# Nanobody mutations at a binding site on bovine spermadhesin-1

Target, spermadhesin-1 from Bos taurus: MDWLPRNTNCGGILKEESGVIATYYGPKTNCVWTIQMPPEYHVRVSIQYLQLNCNKESLEIIDGLPGSPVLGKICEGSLMDYRSSGSIMTVKYIREPEHPASFYEVLYFQDPQA

Starting nanobody: EVQLVESGGGLVQPGGSLRLSCAASGFNIRFTFMSWVRQAPGKGLEWVATILPVVNKIDYVDSVKGRFTISRDNAKKSLYLQMNSLRAEDTAVYYCARTFYSLPKIAYRGQGTLVTVSS

In silico complex, binder last:
């Protein structure tokens, strides 16, 4: 089950053709990952299972660089998928300072243009 | 509604071949983890093979490597398992499954198709 590279730092720029953003357990409370694919590809994000504390934590899936339109702001659910309009997608995790980070795994894949 | 329908099972002699098919509906098979799992008589479920979303990375249980091939046809919304050099120990009900990356569970599976390998 180690098929995908794991990213456990709070944020960063991700350029692998596929990988997983996994829970950052350190002290930072606002983590921003920007997934950048070559121009001919879209980014696909898949979240198979999510059960955050919805009062204290959230994930945002953003279509592009930070500040671009939000595709979803989520805290719970299963089998969720998002596709960017271009070659960049941003994932943002926010939690309240007094609450520990919950488990999350956000899968990402480069997705050829149709 | 999500549906997975397996077919292609049957009785075959050791050393023979079968091709299992799985018709998928209600979701995009290209963007999911798809697996074959099997259950031999009186045993628990055994993972056989997985094909990853989009990137088509494939993995097999050691006992079938070199003999079985998983494949996906996105246009036909189908998953396949080509089984060659079949052995008696391959006798099982085979299930097509939509599976998780890291959770030890199956999201959806079909009814199964029986493969019997015997003289």
């Amino acid at each position: 089950m180690d098929w995908l590279p794991r990213n456990t730092n709070c944020g960063g720029i991700l350029k692998e053709e596929s990988g997983v953003i996994a829970t950052y357990y350190g002290p930072k409370t606002n983590c921003v990952w920007t997934i950048q694919m070559p121009p001919e590809y879209h980014v696909r994000v898949s979240i198979q299972y999510l059960q955050l504390n919805c009062n204290k934590e959230s994930l945002e899936i953003i279509d592009g660089l930070p500040g671009s339109p939000v595709l979803g702001k989520i805290c719970e659910g299963s089998l969720m998928d998002y596709r960017s309009s271009g070659s960049i997608m941003t994932v943002k995790y926010i939690r309240e300072p007094e609450h520990p980070a919950s488990f999350y795994e956000v899968l990402y894949f480069q997705d050829p243009q149709a | 509604e999500v549906q997975l329908v397996e077919s292609g099972g049957g009785l075959v002699q050791p050393g023979g071949s079968l091709r299992l098919s799985c018709a998928a509906s209600g979701f995009n098979i290209r963007f999911t983890f798809m697996s074959w799992v099997r259950q031999a008589p009186g045993k628990g479920l055994e993972w056989v093979a997985t094909i990853l979303p989009v990137v088509n990375k494939i993995d097999y249980v050691d006992s079938v490597k070199g003999r079985f091939t998983i494949s996906r046809d996105n246009a036909k919304k189908s998953l396949y398992l080509q089984m060659n050099s079949l052995r008696a120990e391959d006798t099982a009900v085979y299930y097509c499954a939509r599976t998780f990356y890291s959770l030890p569970k199956i999201a959806y599976r079909g009814q199964g198709t029986l493969v019997t390998v015997s003289s």

The site combines the target's N-terminal loop, including W3, with strands that expose nonpolar side chains (L79, L107, F109) among polar ones (R44, Q48, E105, D111). All three CDR loops of the starting binder reach it.

Every structure and outcome here is a computed prediction, not a measurement. Each variant is built on the current lead, the best design so far, and compared with it. Numbering is sequential along each chain, not by antibody convention, and residues belong to the binder unless marked as the target's.

## CDR1 and its neighbours on the target strands

With F31Y and P53Q, the modelled interface is essentially unchanged in quality, and the starting design stays. Y31 adds hydrogen bonds to target R44 and D111, while Q53 gives up proline's contact with target F109. The binder also shifts, loosening CDR3 from target Q48, so gains and losses may cancel.

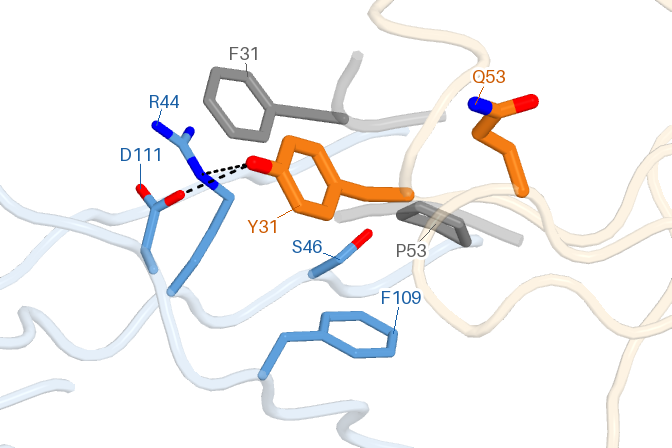
F31Y and P53Q, with old side chains in gray, new ones in orange, and target R44, S46, F109 and D111 in blue. In every panel, a dashed line is a polar contact in that particular model; a bond that most other predictions lack is treated as absent in the text.

T32F with A107V is favored by the calculation and becomes the current lead. T32 has no stable partner, whereas the F32 ring lies against target S46, Q48, L79 and M80. V107 reaches target Y49, and a shift of the binder brings V2 and F27 onto target L79. Both larger side chains plausibly bury more surface, though their contributions cannot be separated.

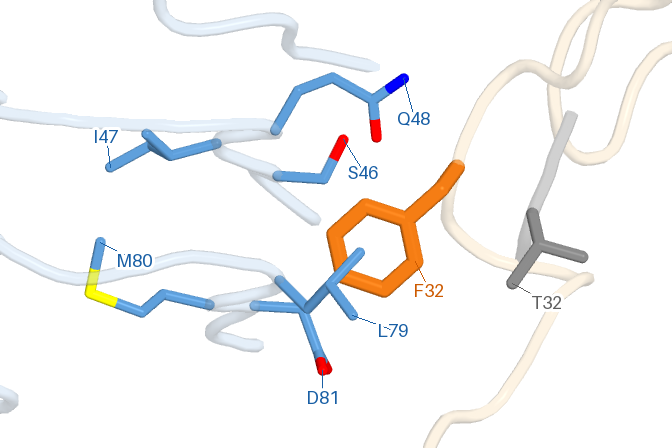
T32F beside target S46, Q48, L79 and M80.

Combining F31Q, T50Y and R98M improves the modelled interface, and all three are carried forward. Q31 hydrogen-bonds to target R44 but loses a backbone bond to target S46. Y50 touches target W3 as well as M1. M98 keeps arginine's contact with target L79 without the charge, which may better suit a leucine partner.

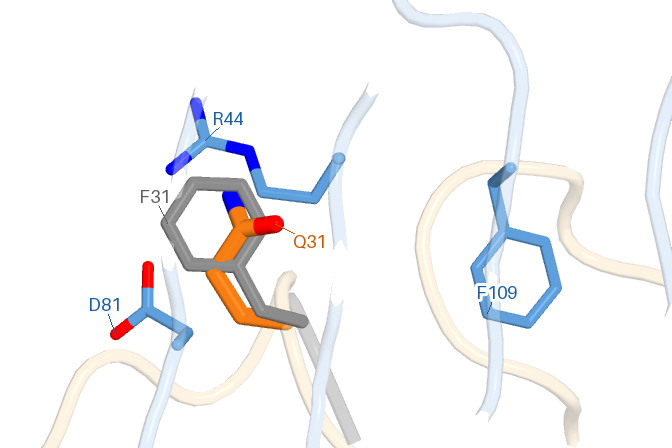
F31Q beside target R44, D81 and F109.

The reversion Q31F, made alone, is favored and joins the current lead. The hydrogen bond to target R44 disappears, packing against target R44 and D81 persists, and the backbone bond to target S46 returns. A ring appears to fit here better than an amide, suggesting that the preceding variant gained despite its glutamine.

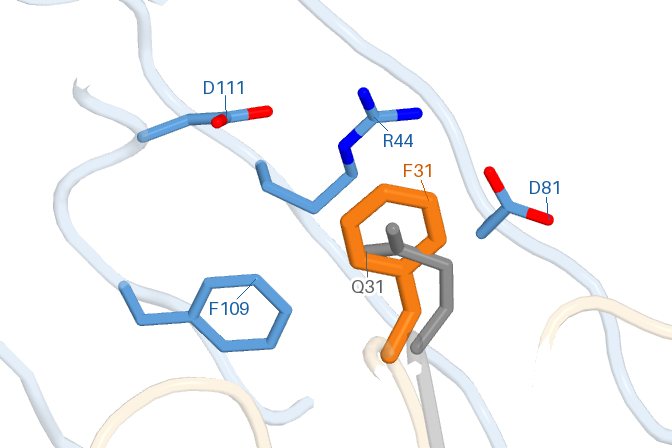
Q31F beside target R44, D81, F109 and D111.

## The target's N-terminal loop and L79 patch

R30D, Y50T and S102H together are slightly disfavored. D30 replaces the salt bridge to target D111 with a hydrogen bond to target Q113, and T50 no longer reaches target W3. H102 trades a side-chain bond to target E105 for bonds to target D2 and R6. Placing an acid near target D111 is one possible cost.

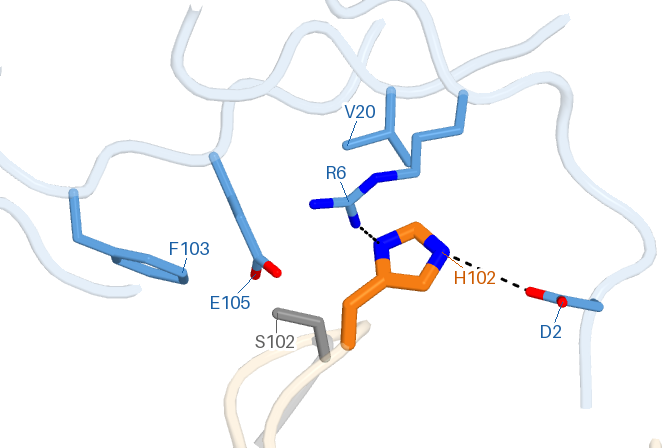
S102H among target D2, R6, V20 and E105.

Y108F makes little difference to the calculation and is not retained. Removing the hydroxyl removes a hydrogen bond to target S78, but the ring rests against both target S78 and L79. That bond therefore seems dispensable.

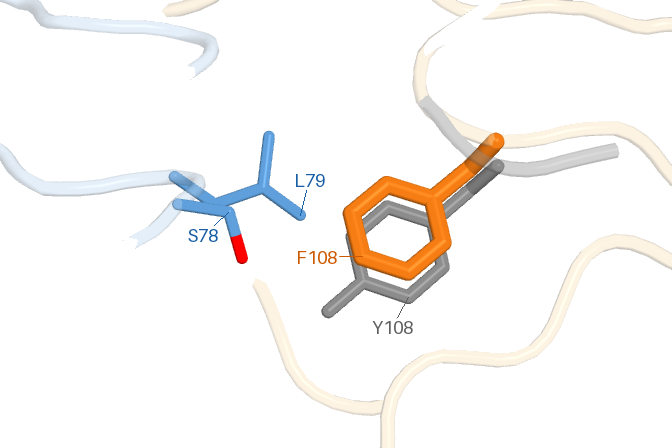
Y108F next to target S78 and L79.

With F32L, P53V and D59M, the modelled interface deteriorates. L32 holds on to target Q48 and L79 but not S46, M80 or D81, and V53 loses proline's packing against target L107 and F109. M59 adds contact with target M1, which apparently does not compensate.

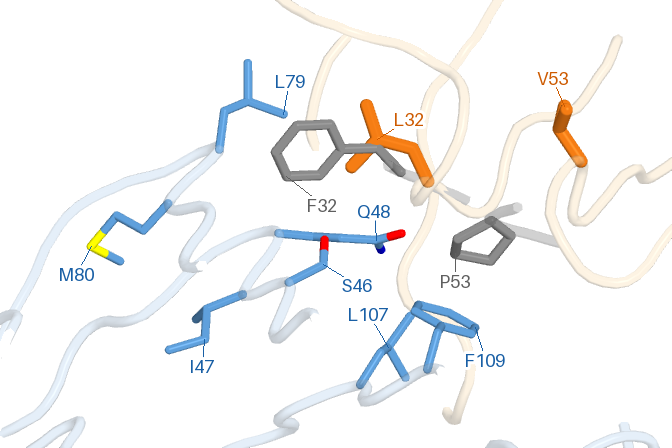
F32L and P53V with target S46, Q48, L79, M80, L107 and F109.

The variant carrying F32T, Y50T and S102H is strongly disfavored. T32 touches only target Q48, T50 merely grazes target W3, and H102 bonds to target R6. The latter two mutations also occur in the mildly disfavored R30D variant, so loss of the F32 ring is the likeliest main cause.

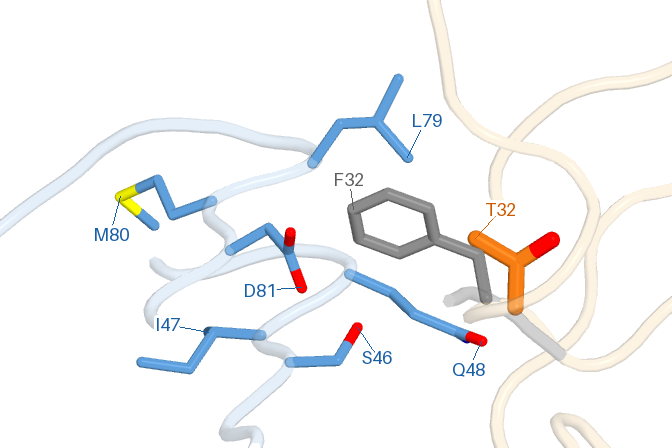
F32T beside target S46, Q48, L79, M80 and D81.

Pairing Y50T with M98V improves the modelled interface, and the current lead takes both. T50 keeps contact with target W3 while releasing target M1. V98 meets target Q48 in addition to L79, so a compact, branched side chain may fit this spot well, although neither mutation is tested alone.

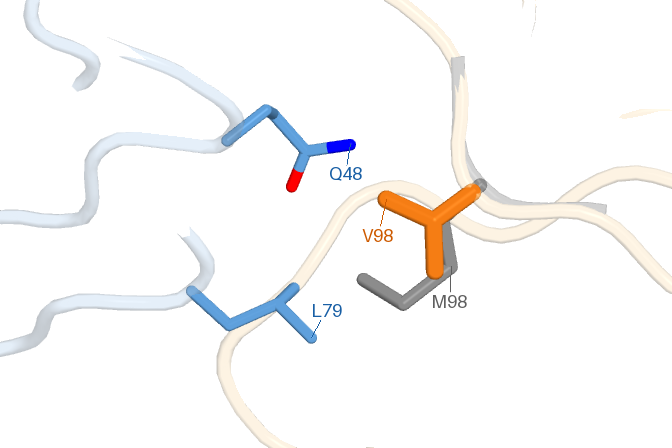
M98V next to target Q48 and L79.

## CDR3 and the tip of CDR2

Y101K leaves the calculation about level, and tyrosine stays. Y101 hydrogen-bonds to target D2 and the backbone of target W3 and L4, and its packing extends to target V20 and L107. K101 keeps only the backbone bond to target E105 and leans on target F103. The contacts do not explain why so much loss costs so little.

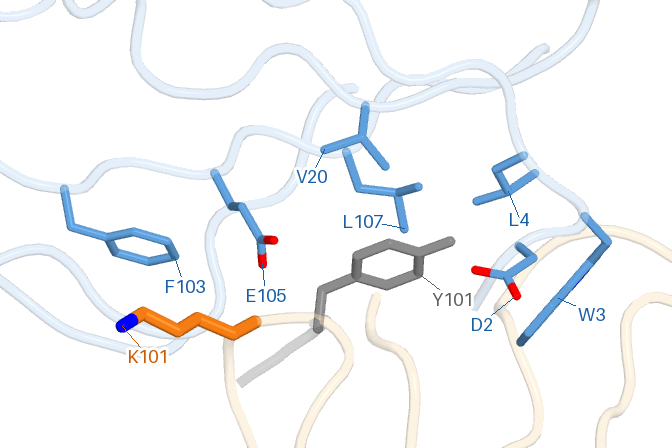
Y101K among target D2, W3, L4, F103 and E105.

P53Q with V54A is neither favored nor disfavored, and the current lead is unchanged. Q53 leaves target F109, but the smaller A54 still touches it and F31 gains contact with it. Neighbouring residues may be able to share the covering of this ring.

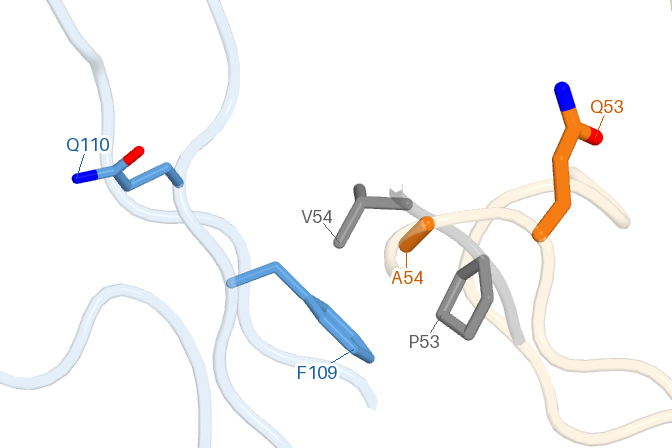
V54A and P53Q near target F109 and Q110.

Under R30S, V98R and V107F, the modelled interface deteriorates sharply. S30 loses the salt bridge to target D111, R98 keeps target L79 but not Q48, and the bulkier F107 still contacts only target Y49. The lost ion pair and the return of a charge beside leucine are both plausible costs, but no single mutation can be blamed.

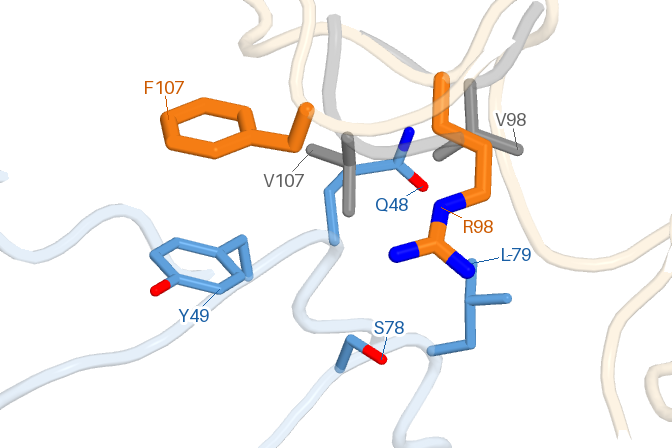
V98R and V107F with target Q48, Y49, S78 and L79.

## CDR1 and CDR2 across the strands and target W3

F32H with P53N is disfavored. H32 retains packing against target S46, L79 and M80 and hydrogen-bonds to target Q48, but loses target D81. N53 leaves target F109. Because the P53Q variants lose that same contact with little effect, the smaller, more polar ring at 32 is the more likely cause.

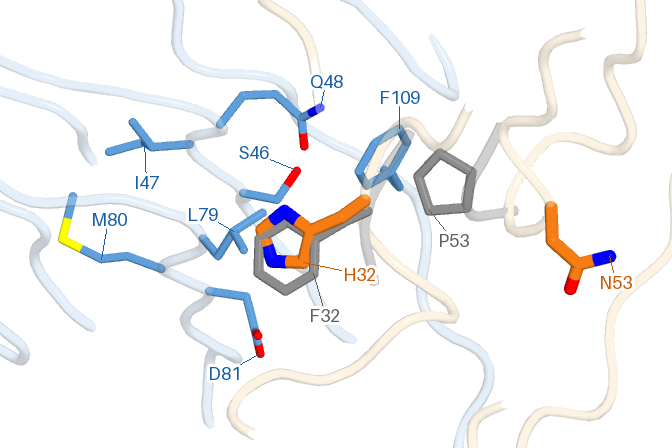
F32H and P53N with target S46, Q48, L79, M80, D81 and F109.

When F32V, P53Q and I58T are combined, the modelled interface deteriorates. Of phenylalanine's partners, V32 reaches only target L79. Q53 again has no stable contact, and T58 just brushes target W3. The result is consistent with a need for broad coverage from position 32.

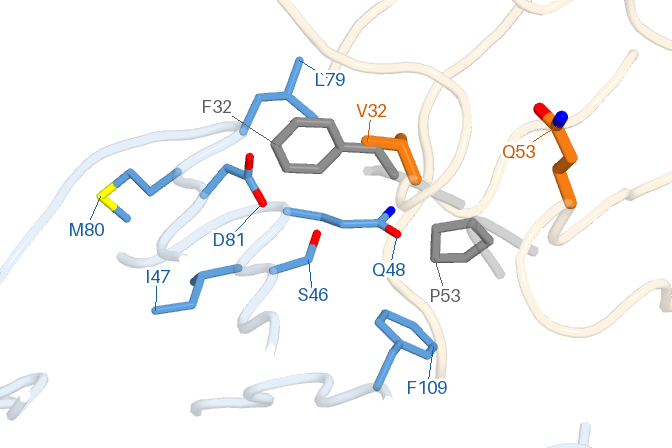
F32V and P53Q with target S46, Q48, L79, M80 and F109.

D59M alone has no clear effect on the calculation and is not kept. Methionine gives up the hydrogen bond to target W3 but still lies against it and also reaches target M1. Nonpolar packing may roughly replace the polar contact.

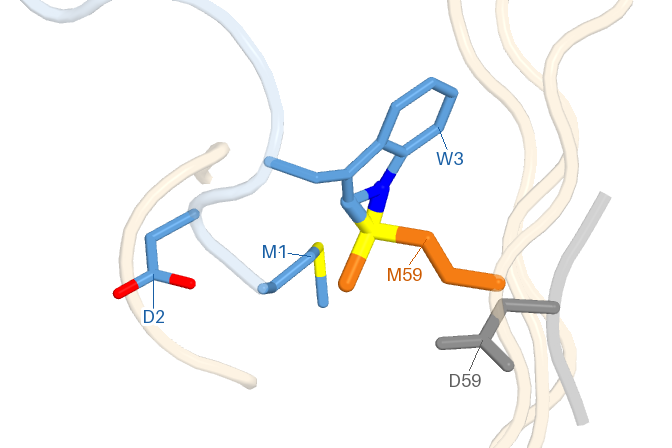
D59M beside target M1, D2 and W3.

F27K together with L52Y is disfavored by the calculation. K27 only skims target L79, where F27 packs. Y52 keeps target W3 but loses target L4, and D59 comes away from target W3. Either poorer cover of the leucine or a disturbed fit at the target's N-terminus could account for the result.

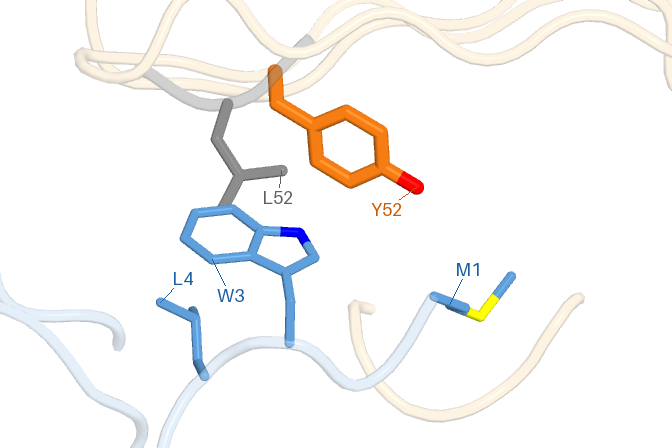
L52Y beside target M1, W3 and L4.

## The aromatic residues of CDR1 and CDR3

With F31Y and Y101K, the modelled interface deteriorates. Y31 gains a hydrogen bond to target R44 and contact with target F109, while K101 retains only its backbone bond to target E105. L52 and D59 both lose target W3. Each mutation appears earlier in a neutral variant, so the cost may arise from their combination, or from Y31 fitting this lead less well than the starting design.

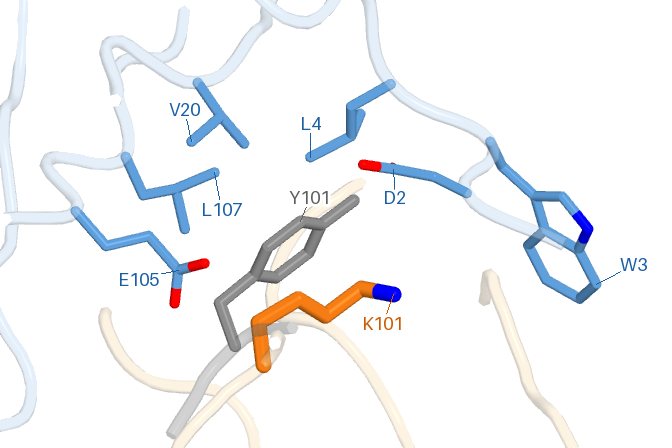
Y101K among target D2, W3, L4, V20, E105 and L107.

F32I with T99S is slightly disfavored. I32 contacts only target L79, while S99 preserves the backbone hydrogen bond to target Q48, which needs no particular side chain. The direction matches the other replacements of F32, but the contacts do not show why this penalty is milder.

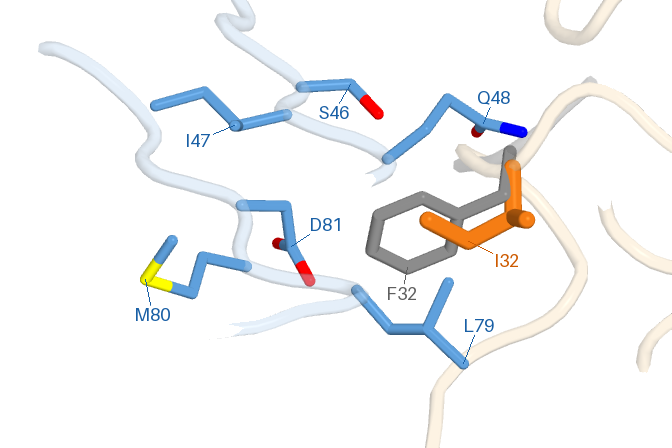
F32I beside target S46, Q48, L79, M80 and D81.

T50W, F100L and S102Y together leave the calculation about even and are not adopted. W50 sits against target M1 instead of W3, and L100 keeps target Y49 and F103 while adding E105. Y102 exchanges a side-chain bond to target E105 for one to target D2 and rests against target R6 and V20. The contacts are rearranged without evident net benefit.

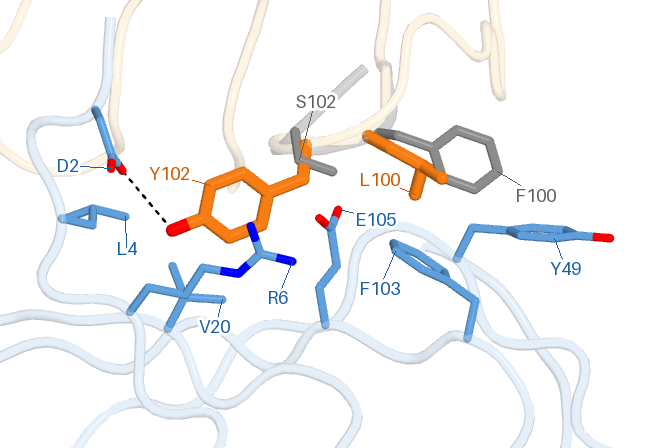
S102Y and F100L with target D2, R6, V20, Y49, F103 and E105.

## The whole interface

The best design is the lead established by Y50T and M98V. It differs from the start by T32F, R98V and A107V, since positions 31 and 50 have returned to their original residues. The calculation strongly favors it over the starting nanobody, and its interface is predicted with confidence.

Final nanobody: EVQLVESGGGLVQPGGSLRLSCAASGFNIRFFFMSWVRQAPGKGLEWVATILPVVNKIDYVDSVKGRFTISRDNAKKSLYLQMNSLRAEDTAVYYCAVTFYSLPKIVYRGQGTLVTVSS

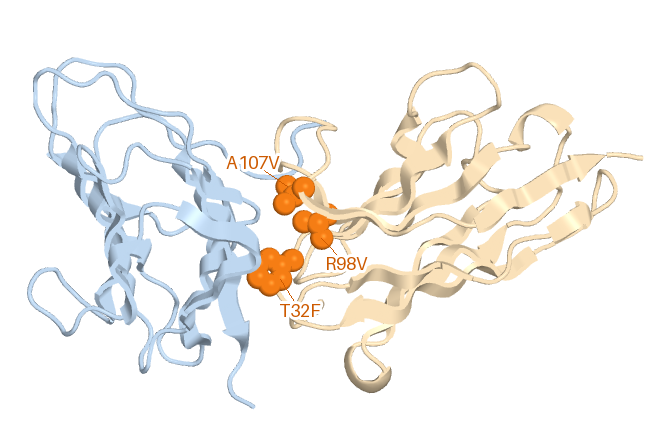
The final complex, with the target in pale blue, the binder in pale orange, and side chains that differ from the start as orange spheres.

The predictions chiefly favor nonpolar coverage of the strands around target Q48 and L79. Phenylalanine at binder position 32 spans this patch, and every variant that replaces it with a smaller or more polar residue is disfavored, though always alongside other mutations. The favored design surrounds it with F27, a compact, uncharged valine at 98 and an aromatic ring at 108, and places V107 against target Y49. At 31, phenylalanine is preferred to glutamine, and tyrosine shows no advantage.

Toward the edges, the favored design keeps R30 paired with target D111 and L52 against target W3 and L4, although the evidence for both comes from combined mutations. Positions 50, 53, 54, 59, 100, 101 and 102 each accept some substitution with little predicted change. The predictions argue against shrinking F32, placing charges beside target L79, removing the R30 salt bridge, or combining Y31 with K101. On this surface they reward well-fitted packing more consistently than extra side-chain hydrogen bonds.